# Nanobody replacements against sensory rhodopsin transducer

Target, sensory rhodopsin transducer: MSTRWYLPDCYLPELSTVHASHGSLCVLNDADAEAVLIIEVYFADRESAASSPIRIGPRSCHHLRSADPAQFGGLQIPVGVPYGIVVRSDDEIHLQYSRLDTTAPAYALMTAIPVPRQ

Starting nanobody, numbered sequentially along the chain: QVQLVESGGGLVQAGGSLRLSCTASGRTLSDYDMAWFRQAPGKEREFLATVYWSDGKTYYMDSVKGRFTISRDKGKNTVYLQMDSLKPEDTAVYYCTAQNYGDDIEFYWGQGTQVTVSS

Folding the sequences together gives this model.
């Protein structure tokens, strides 16, 4: 059973006035019990930080927007600074990260499934 | 919605102790987790400790485990952070937070209280 998930290529693009860039950590909890996770963020140029515990209800899926501290357990993700995350949980959850970059005329969408570890 | 007011910050000598309080108003806290964050000059705001309001279970970051104790008083709608063995690197603005775990995600911040630890 995995207790950690790694996603080393995260980024919050600069917001445009027409179409907002965004990134989301998608969490699927297909169990009958609430799941709890913590997001740890890591940078090249500053100290790491952790979220408060985030609860995901039973039989539910949440798309946690990285630009919104309320959805990211209080983490304030800096715009334009590359970062990685480690998700920690003792619960069996399923994760996907997606980001849409609208800072160029040809919008770029990326999705990734985090690497699980114990 | 929910309003959080911190108190108890101030100046303290290294090795000393300080107790922060955070009183909540505006809504019943039965579905909320209460937490403390801090932000030191030039650093990101970081999570320190949480207490689950319903059952009183706690979680601490390693950096403060053993030195800081979070607790709650349901009757006063108040969460506390007892800080012992304070170090100059604990100097920061300390924020109380409330986060629900219901259908809609809500996250509330207090205004913050300054803690300064002198060497």
């Amino acid at each position: 059973m995995s207790t950690r998930w790694y996603l080393p290529d995260c980024y919050l693009p600069e917001l445009s006035t027409v179409h907002a860039s965004h990134g989301s950590l998608c969490v699927l909890n297909d169990a009958d019990a609430e799941a709890v996770l913590i997001i740890e963020v890591y940078f090249a140029d500053r100290e790491s930080a952790a979220s408060s515990p985030i609860r995901i209800g039973p039989r539910s899926c949440h798309h946690l927007r990285s630009a919104d501290p309320a959805q990211f357990g209080g983490l304030q993700i800096p715009v334009g600074v590359p970062y990685g995350i480690v998700v920690r949980s003792d619960d069996e959850i399923h994760l996907q990260y997606s980001r849409l970059d609208t800072t160029a005329p040809a919008y770029a969408l990326m999705t990734a499934i985090p690497v699980p570890r114990q | 919605q929910v309003q959080l007011v911190e108190s108890g910050g101030g100046l303290v000598q290294a090795g000393g102790s300080l107790r922060l309080s955070c009183t909540a108003s505006g809504r019943t806290l039965s579905d909320y987790d209460m937490a403390w964050f801090r932000q030191a000059p030039g650093k990101e705001r970081e999570f320190l400790a949480t207490v689950y309001w319903s059952d009183g279970k706690t979680y601490y970051m390693d950096s403060v485990k053993g030195r800081f104790t979070i607790s709650r008083d349901k009757g006063k709608n108040t969460v506390y952070l007892q800080m012992d063995s304070l170090k100059p690197e604990d100097t920061a603005v300390y924020y109380c937070t409330a986060q629900n775990y219901g259908d809609d995600i809500e996250f509330y911040w207090g205004q913050g209280t300054q803690v300064t630890v002198s060497s």

Every structure and binding outcome here was computed, and none was measured.

## Step 1: D33N, Y52A, Y101H

Together, D33N, Y52A and Y101H were predicted to weaken binding greatly. All three original residues had met target R55, D33 through a salt bridge and the tyrosines through packing. The variant could not be placed reliably, perhaps because the arginine lost charge pairing and cover at once.

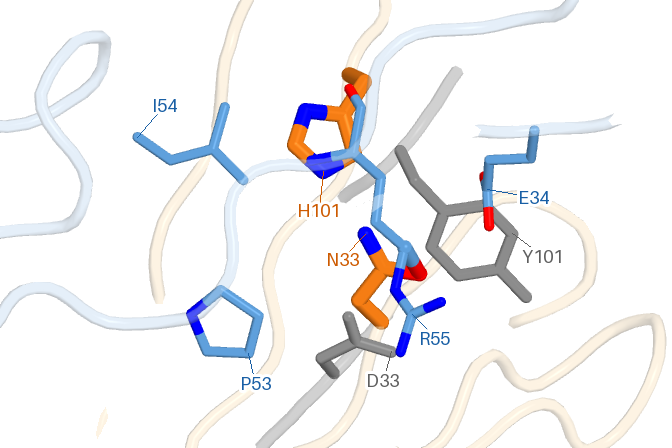
Y101H and D33N near target P53, I54 and R55, with old side chains gray, new ones orange and target residues blue. Here and below, any dashes link polar atoms that lie close in one sampled model; the discussion ignores those that don't recur across predictions.

## Step 2: D33L, Y52L

With D33L and Y52L, the nanobody was predicted to bind far worse, and no dependable pose emerged. Leucine cannot reproduce D33's salt bridge to target R55, a plausible cost, although the replacement at 52 may also have contributed.

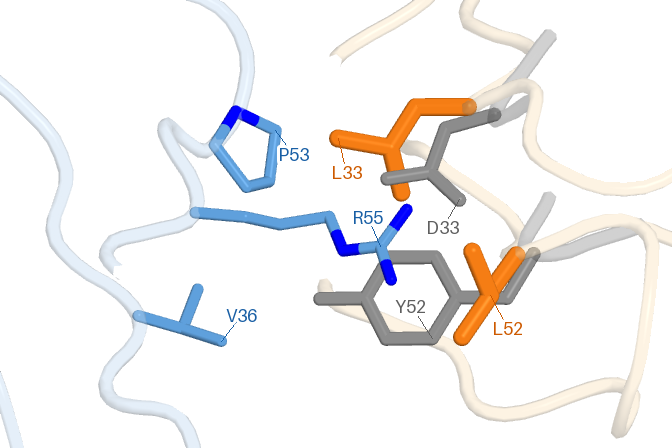
D33L and Y52L with target V36, P53 and R55.

## Step 3: F107V

F107V alone was predicted to impair binding severely. In CDR3, F107 had rested against target A70, G73 and G74, whereas the valine variant had no trustworthy pose. Such small residues leave backbone exposed, which a broad ring probably covers better than a short, branched side chain.

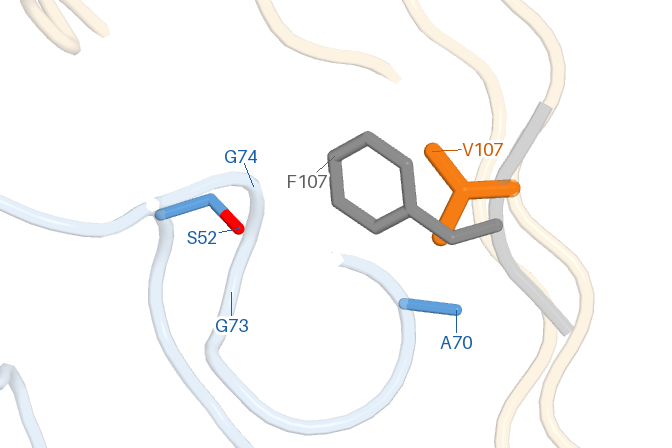
F107V beside target A70, G73 and G74.

## Step 4: Y52F

Y52F was predicted to be harmless, with no clear benefit. The CDR2 ring still lay against target R55 and now also met P53, suggesting that the hydroxyl was dispensable. The starting design remained the current lead.

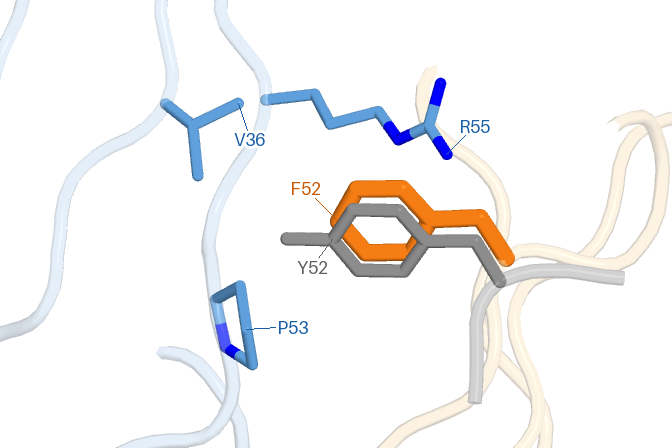
Y52F with target V36, P53 and R55.

## Step 5: Y52F, Y101L, I105D

Combining Y52F, Y101L and I105D was predicted to leave binding about unchanged. F52 again met target P53 and R55, while L101 only grazed the arginine that Y101 had leaned on. Binder D33 gained packing against R55, and D105 met target Q71, which I105 had merely brushed. Gains and losses may have cancelled, and none of these replacements was kept.

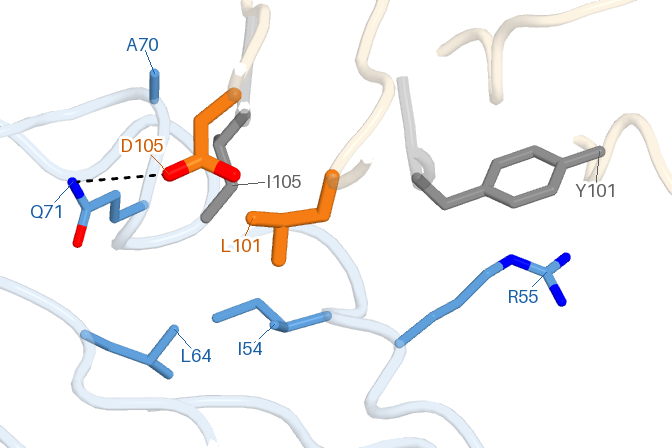
Y101L and I105D near target R55, A70 and Q71, with the old binder laid onto the new pose.

## Step 6: Y52W, Y59F, Y101R

The set Y52W, Y59F and Y101R was predicted to be harmful, and its pose was uncertain. Binder Y59 had contacted target I38 and hydrogen-bonded to R88, a bond phenylalanine cannot make. Added bulk at 52 and positive charge at 101, both formerly against target R55, were other possible causes.

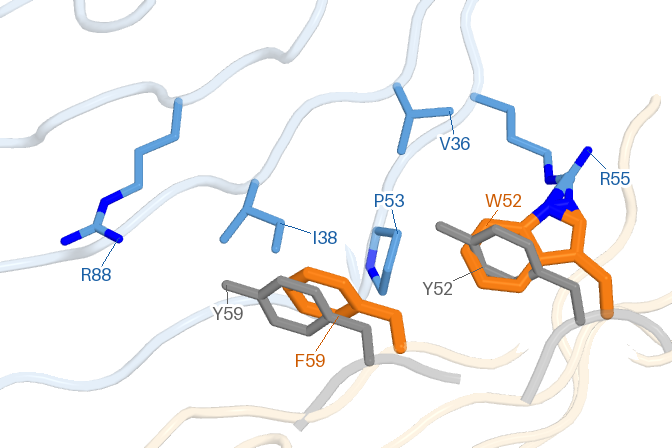
Y52W and Y59F with target I38, P53, R55 and R88.

## Step 7: T50D, Y52R

T50D with Y52R was predicted to bind much more weakly, leaving no credible pose. Binder T50 had touched target P53, whose nonpolar ring offers a carboxylate little. Arginine replaced a ring lying against target R55, but its effect could not be separated.

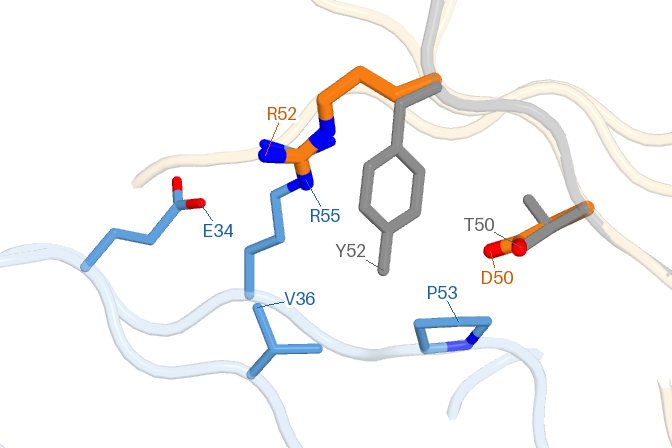
Y52R and T50D near target E34, P53 and R55, with the variant laid onto the earlier pose.

## Step 8: Y101E

On its own, Y101E was predicted to weaken binding. Like the tyrosine, glutamate lay against target R55, but it formed no salt bridge and came close to target E34. Repulsion between the acids probably counted against it.

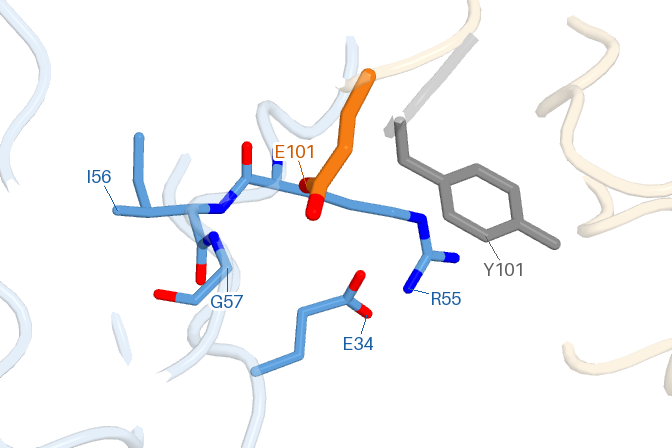
Y101E beside target E34 and R55.

## Step 9: I105L

Predicted binding was essentially the same after I105L. Isoleucine had skimmed target H62, L64, A70 and Q71, while leucine settled against Q71. That contact apparently added little, and the starting design stayed the current lead.

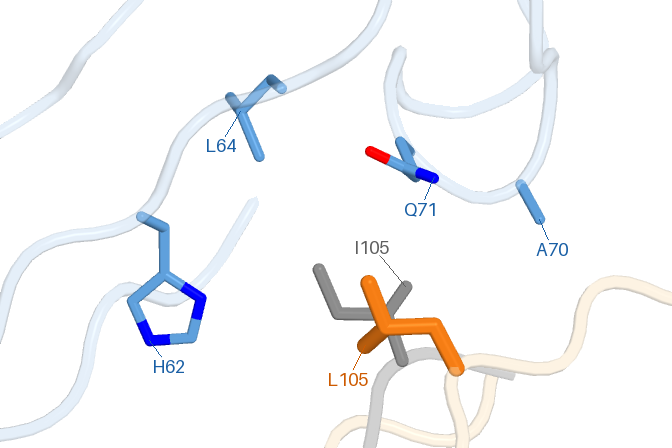
I105L among target H62, L64, A70 and Q71.

## Step 10: Y52K, Y101N, I105P

Y52K, Y101N and I105P were jointly predicted to improve binding, and this variant became the current lead. N101 kept contact with target R55, added I54 and hydrogen-bonded to the R55 backbone. P105 sat against target A70 and Q71 more closely than isoleucine had, and may have stiffened CDR3. K52 still lay along target R55 despite their like charges. No replacement could be credited individually.

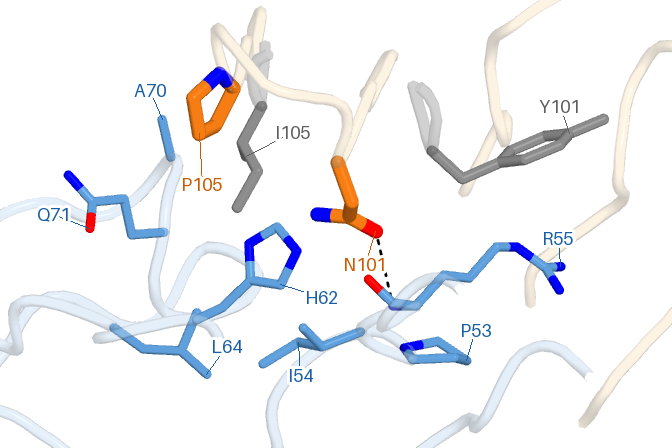
Y101N and I105P with target I54, R55, A70 and Q71.

## Step 11: T50Y, F107R

The pair T50Y and F107R was predicted to be very harmful, and the complex could not be modelled with confidence. Binder T50 had met target P53, and F107 had covered target A70, G73 and G74. Given step 3, losing the phenylalanine was a likely cause, leaving tyrosine's effect at 50 unknown.

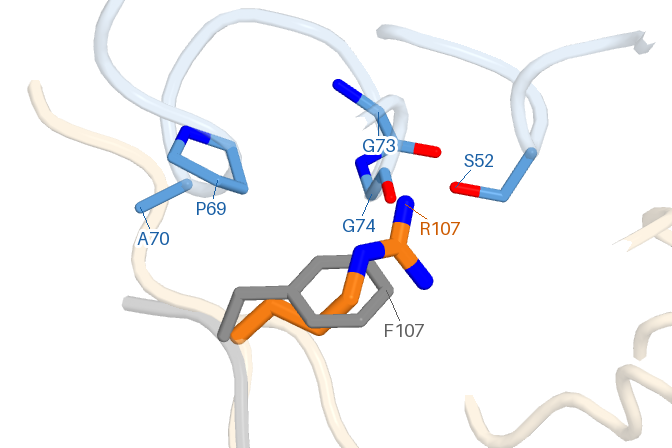
F107R near target A70, G73 and G74, with the variant laid onto the earlier pose.

## Step 12: T50W, N101Q

Adding T50W and N101Q was predicted to strengthen binding, and both entered the current lead. Where threonine had met only target P53, the larger indole also reached R55. Q101 preserved asparagine's contacts with target I54 and R55 and added a hydrogen bond to the P53 backbone. Either longer reach could have helped.

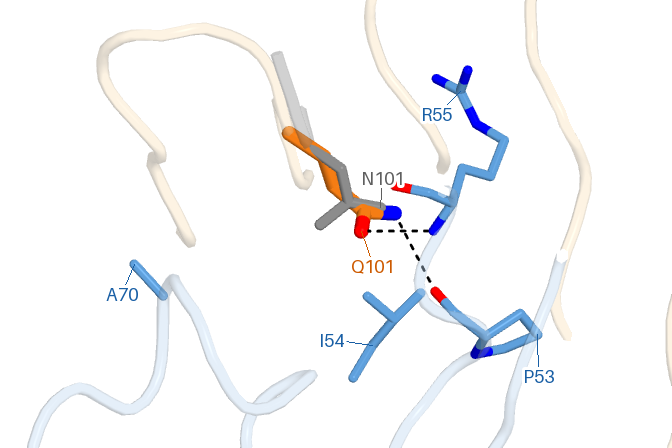
N101Q with target P53, I54 and R55.

## Step 13: Y59H, E106T, F107L

A variant carrying Y59H, E106T and F107L was predicted to bind far worse and lacked a reliable pose. Binder Y59 had been lying against target I38 and P53, while E106 scarcely reached target A70. Losing the F107 ring again seemed a likely cause, though the smaller, more polar H59 could have shared the blame.

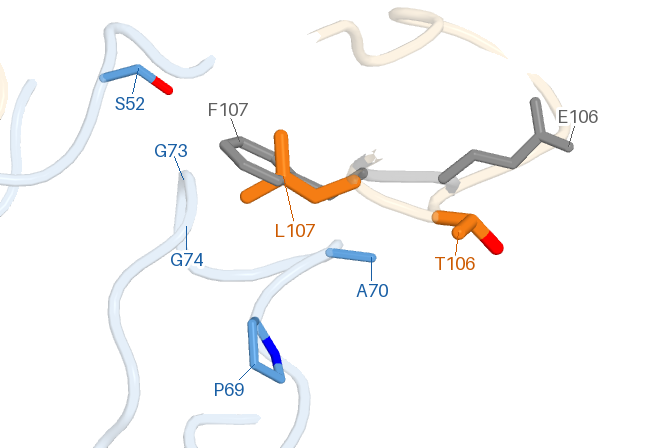
F107L and E106T near target A70, G73 and G74, with the variant laid onto the earlier pose.

## Step 14: Q101Y

Q101Y, restoring the starting residue, was predicted to be helpful and joined the current lead. Tyrosine gave up the hydrogen bond to the target R55 backbone but kept the one to P53, along with packing against I54 and R55. Elsewhere, binder Q99 gained a hydrogen bond to the target P53 backbone, and binder D103 one to target H62. The ring may have seated CDR3 better in its altered surroundings.

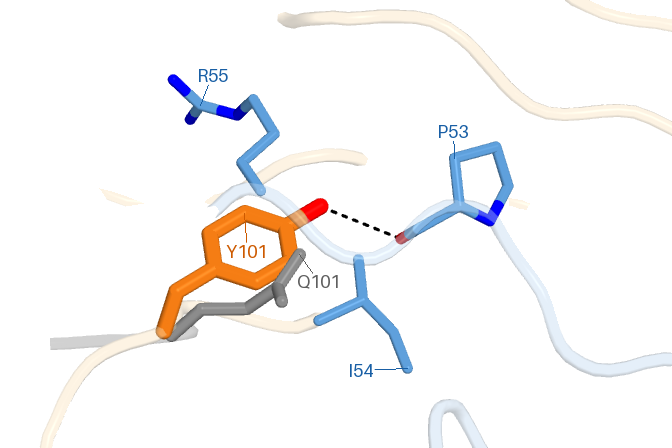
Q101Y with target P53, I54 and R55.

## Step 15: F107H

F107H was predicted to impair binding. Histidine retained contact with target A70 but lost G73 and G74. New hydrogen bonds from binder R45 to target Q76 and binder Y59 to target R88 did not compensate, suggesting that a smaller, polar ring covered this patch inadequately.

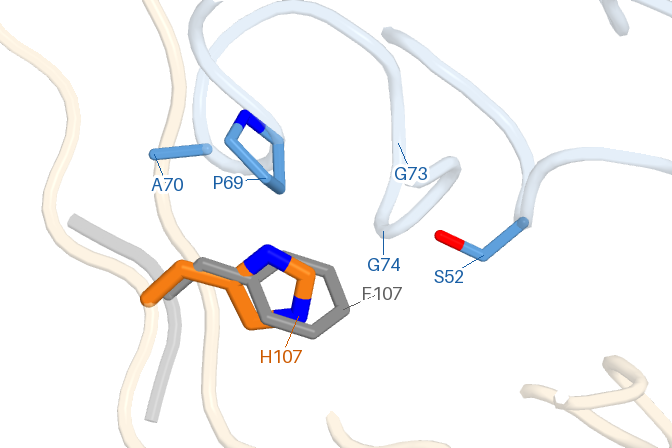
F107H beside target A70, G73 and G74.

## Step 16: W50T, P105V

With W50T and P105V, the nanobody was predicted to bind much more weakly. T50 touched target P53 but no longer R55, and V105 touched target A70 but no longer Q71. Binder Q99 and Y101 lost their hydrogen bonds to the target P53 backbone, while Y59 left P53 and bonded to target R88. The W50 and P105 pair seemed to support the surrounding contacts, though their shares were unresolved.

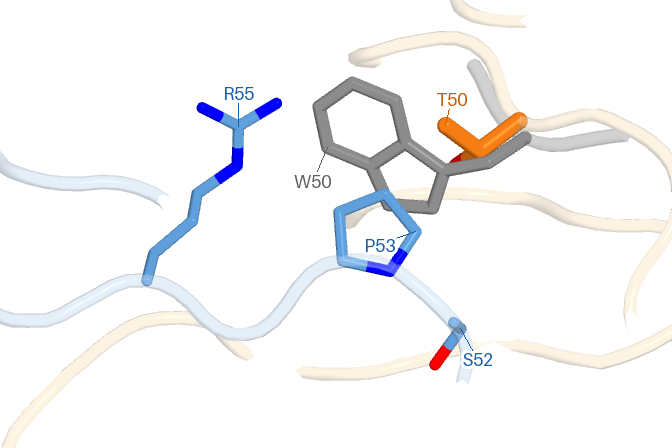
W50T with target S52, P53 and R55.

## What the target wants from a binder

The best design overall came from step 14 and differed from the start by T50W, Y52K and I105P. It had a confidently modelled interface and was predicted to bind far more tightly than the starting nanobody.

Final sequence: QVQLVESGGGLVQAGGSLRLSCTASGRTLSDYDMAWFRQAPGKEREFLAWVKWSDGKTYYMDSVKGRFTISRDKGKNTVYLQMDSLKPEDTAVYYCTAQNYGDDPEFYWGQGTQVTVSS

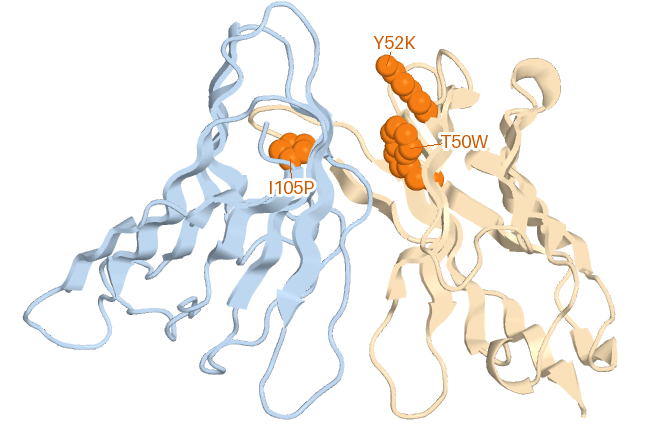
The final complex, with the target pale blue, the binder pale orange and side chains that differ from the start as orange spheres.

The predictions favored broad cover of target P53, I54 and R55, supplied by binder W50, Y59 and Y101, with Q99 and Y101 hydrogen-bonding to the P53 backbone. They also favored keeping the D33 salt bridge to target R55, although D33 was never replaced alone. Position 52 accepted phenylalanine or, alongside other replacements, lysine, which in the final model paired with target E34 despite lying near R55.

At target A70, G73 and G74, the predictions favored phenylalanine at binder 107, with proline at 105 against target A70 and Q71. Binder D103 added a hydrogen bond to target H62. The untested framework supplied further contacts: F37, F47 and M61 along target A50 to P53, W109 against target G74, and K43 paired with target E47.

The clearest things to avoid, by these predictions, were a smaller or polar side chain at binder 107 and an acid at 101 near target E34. Removing the charge at 33, or giving up W50 and P105 together, also looked costly, though that evidence came only from combined replacements.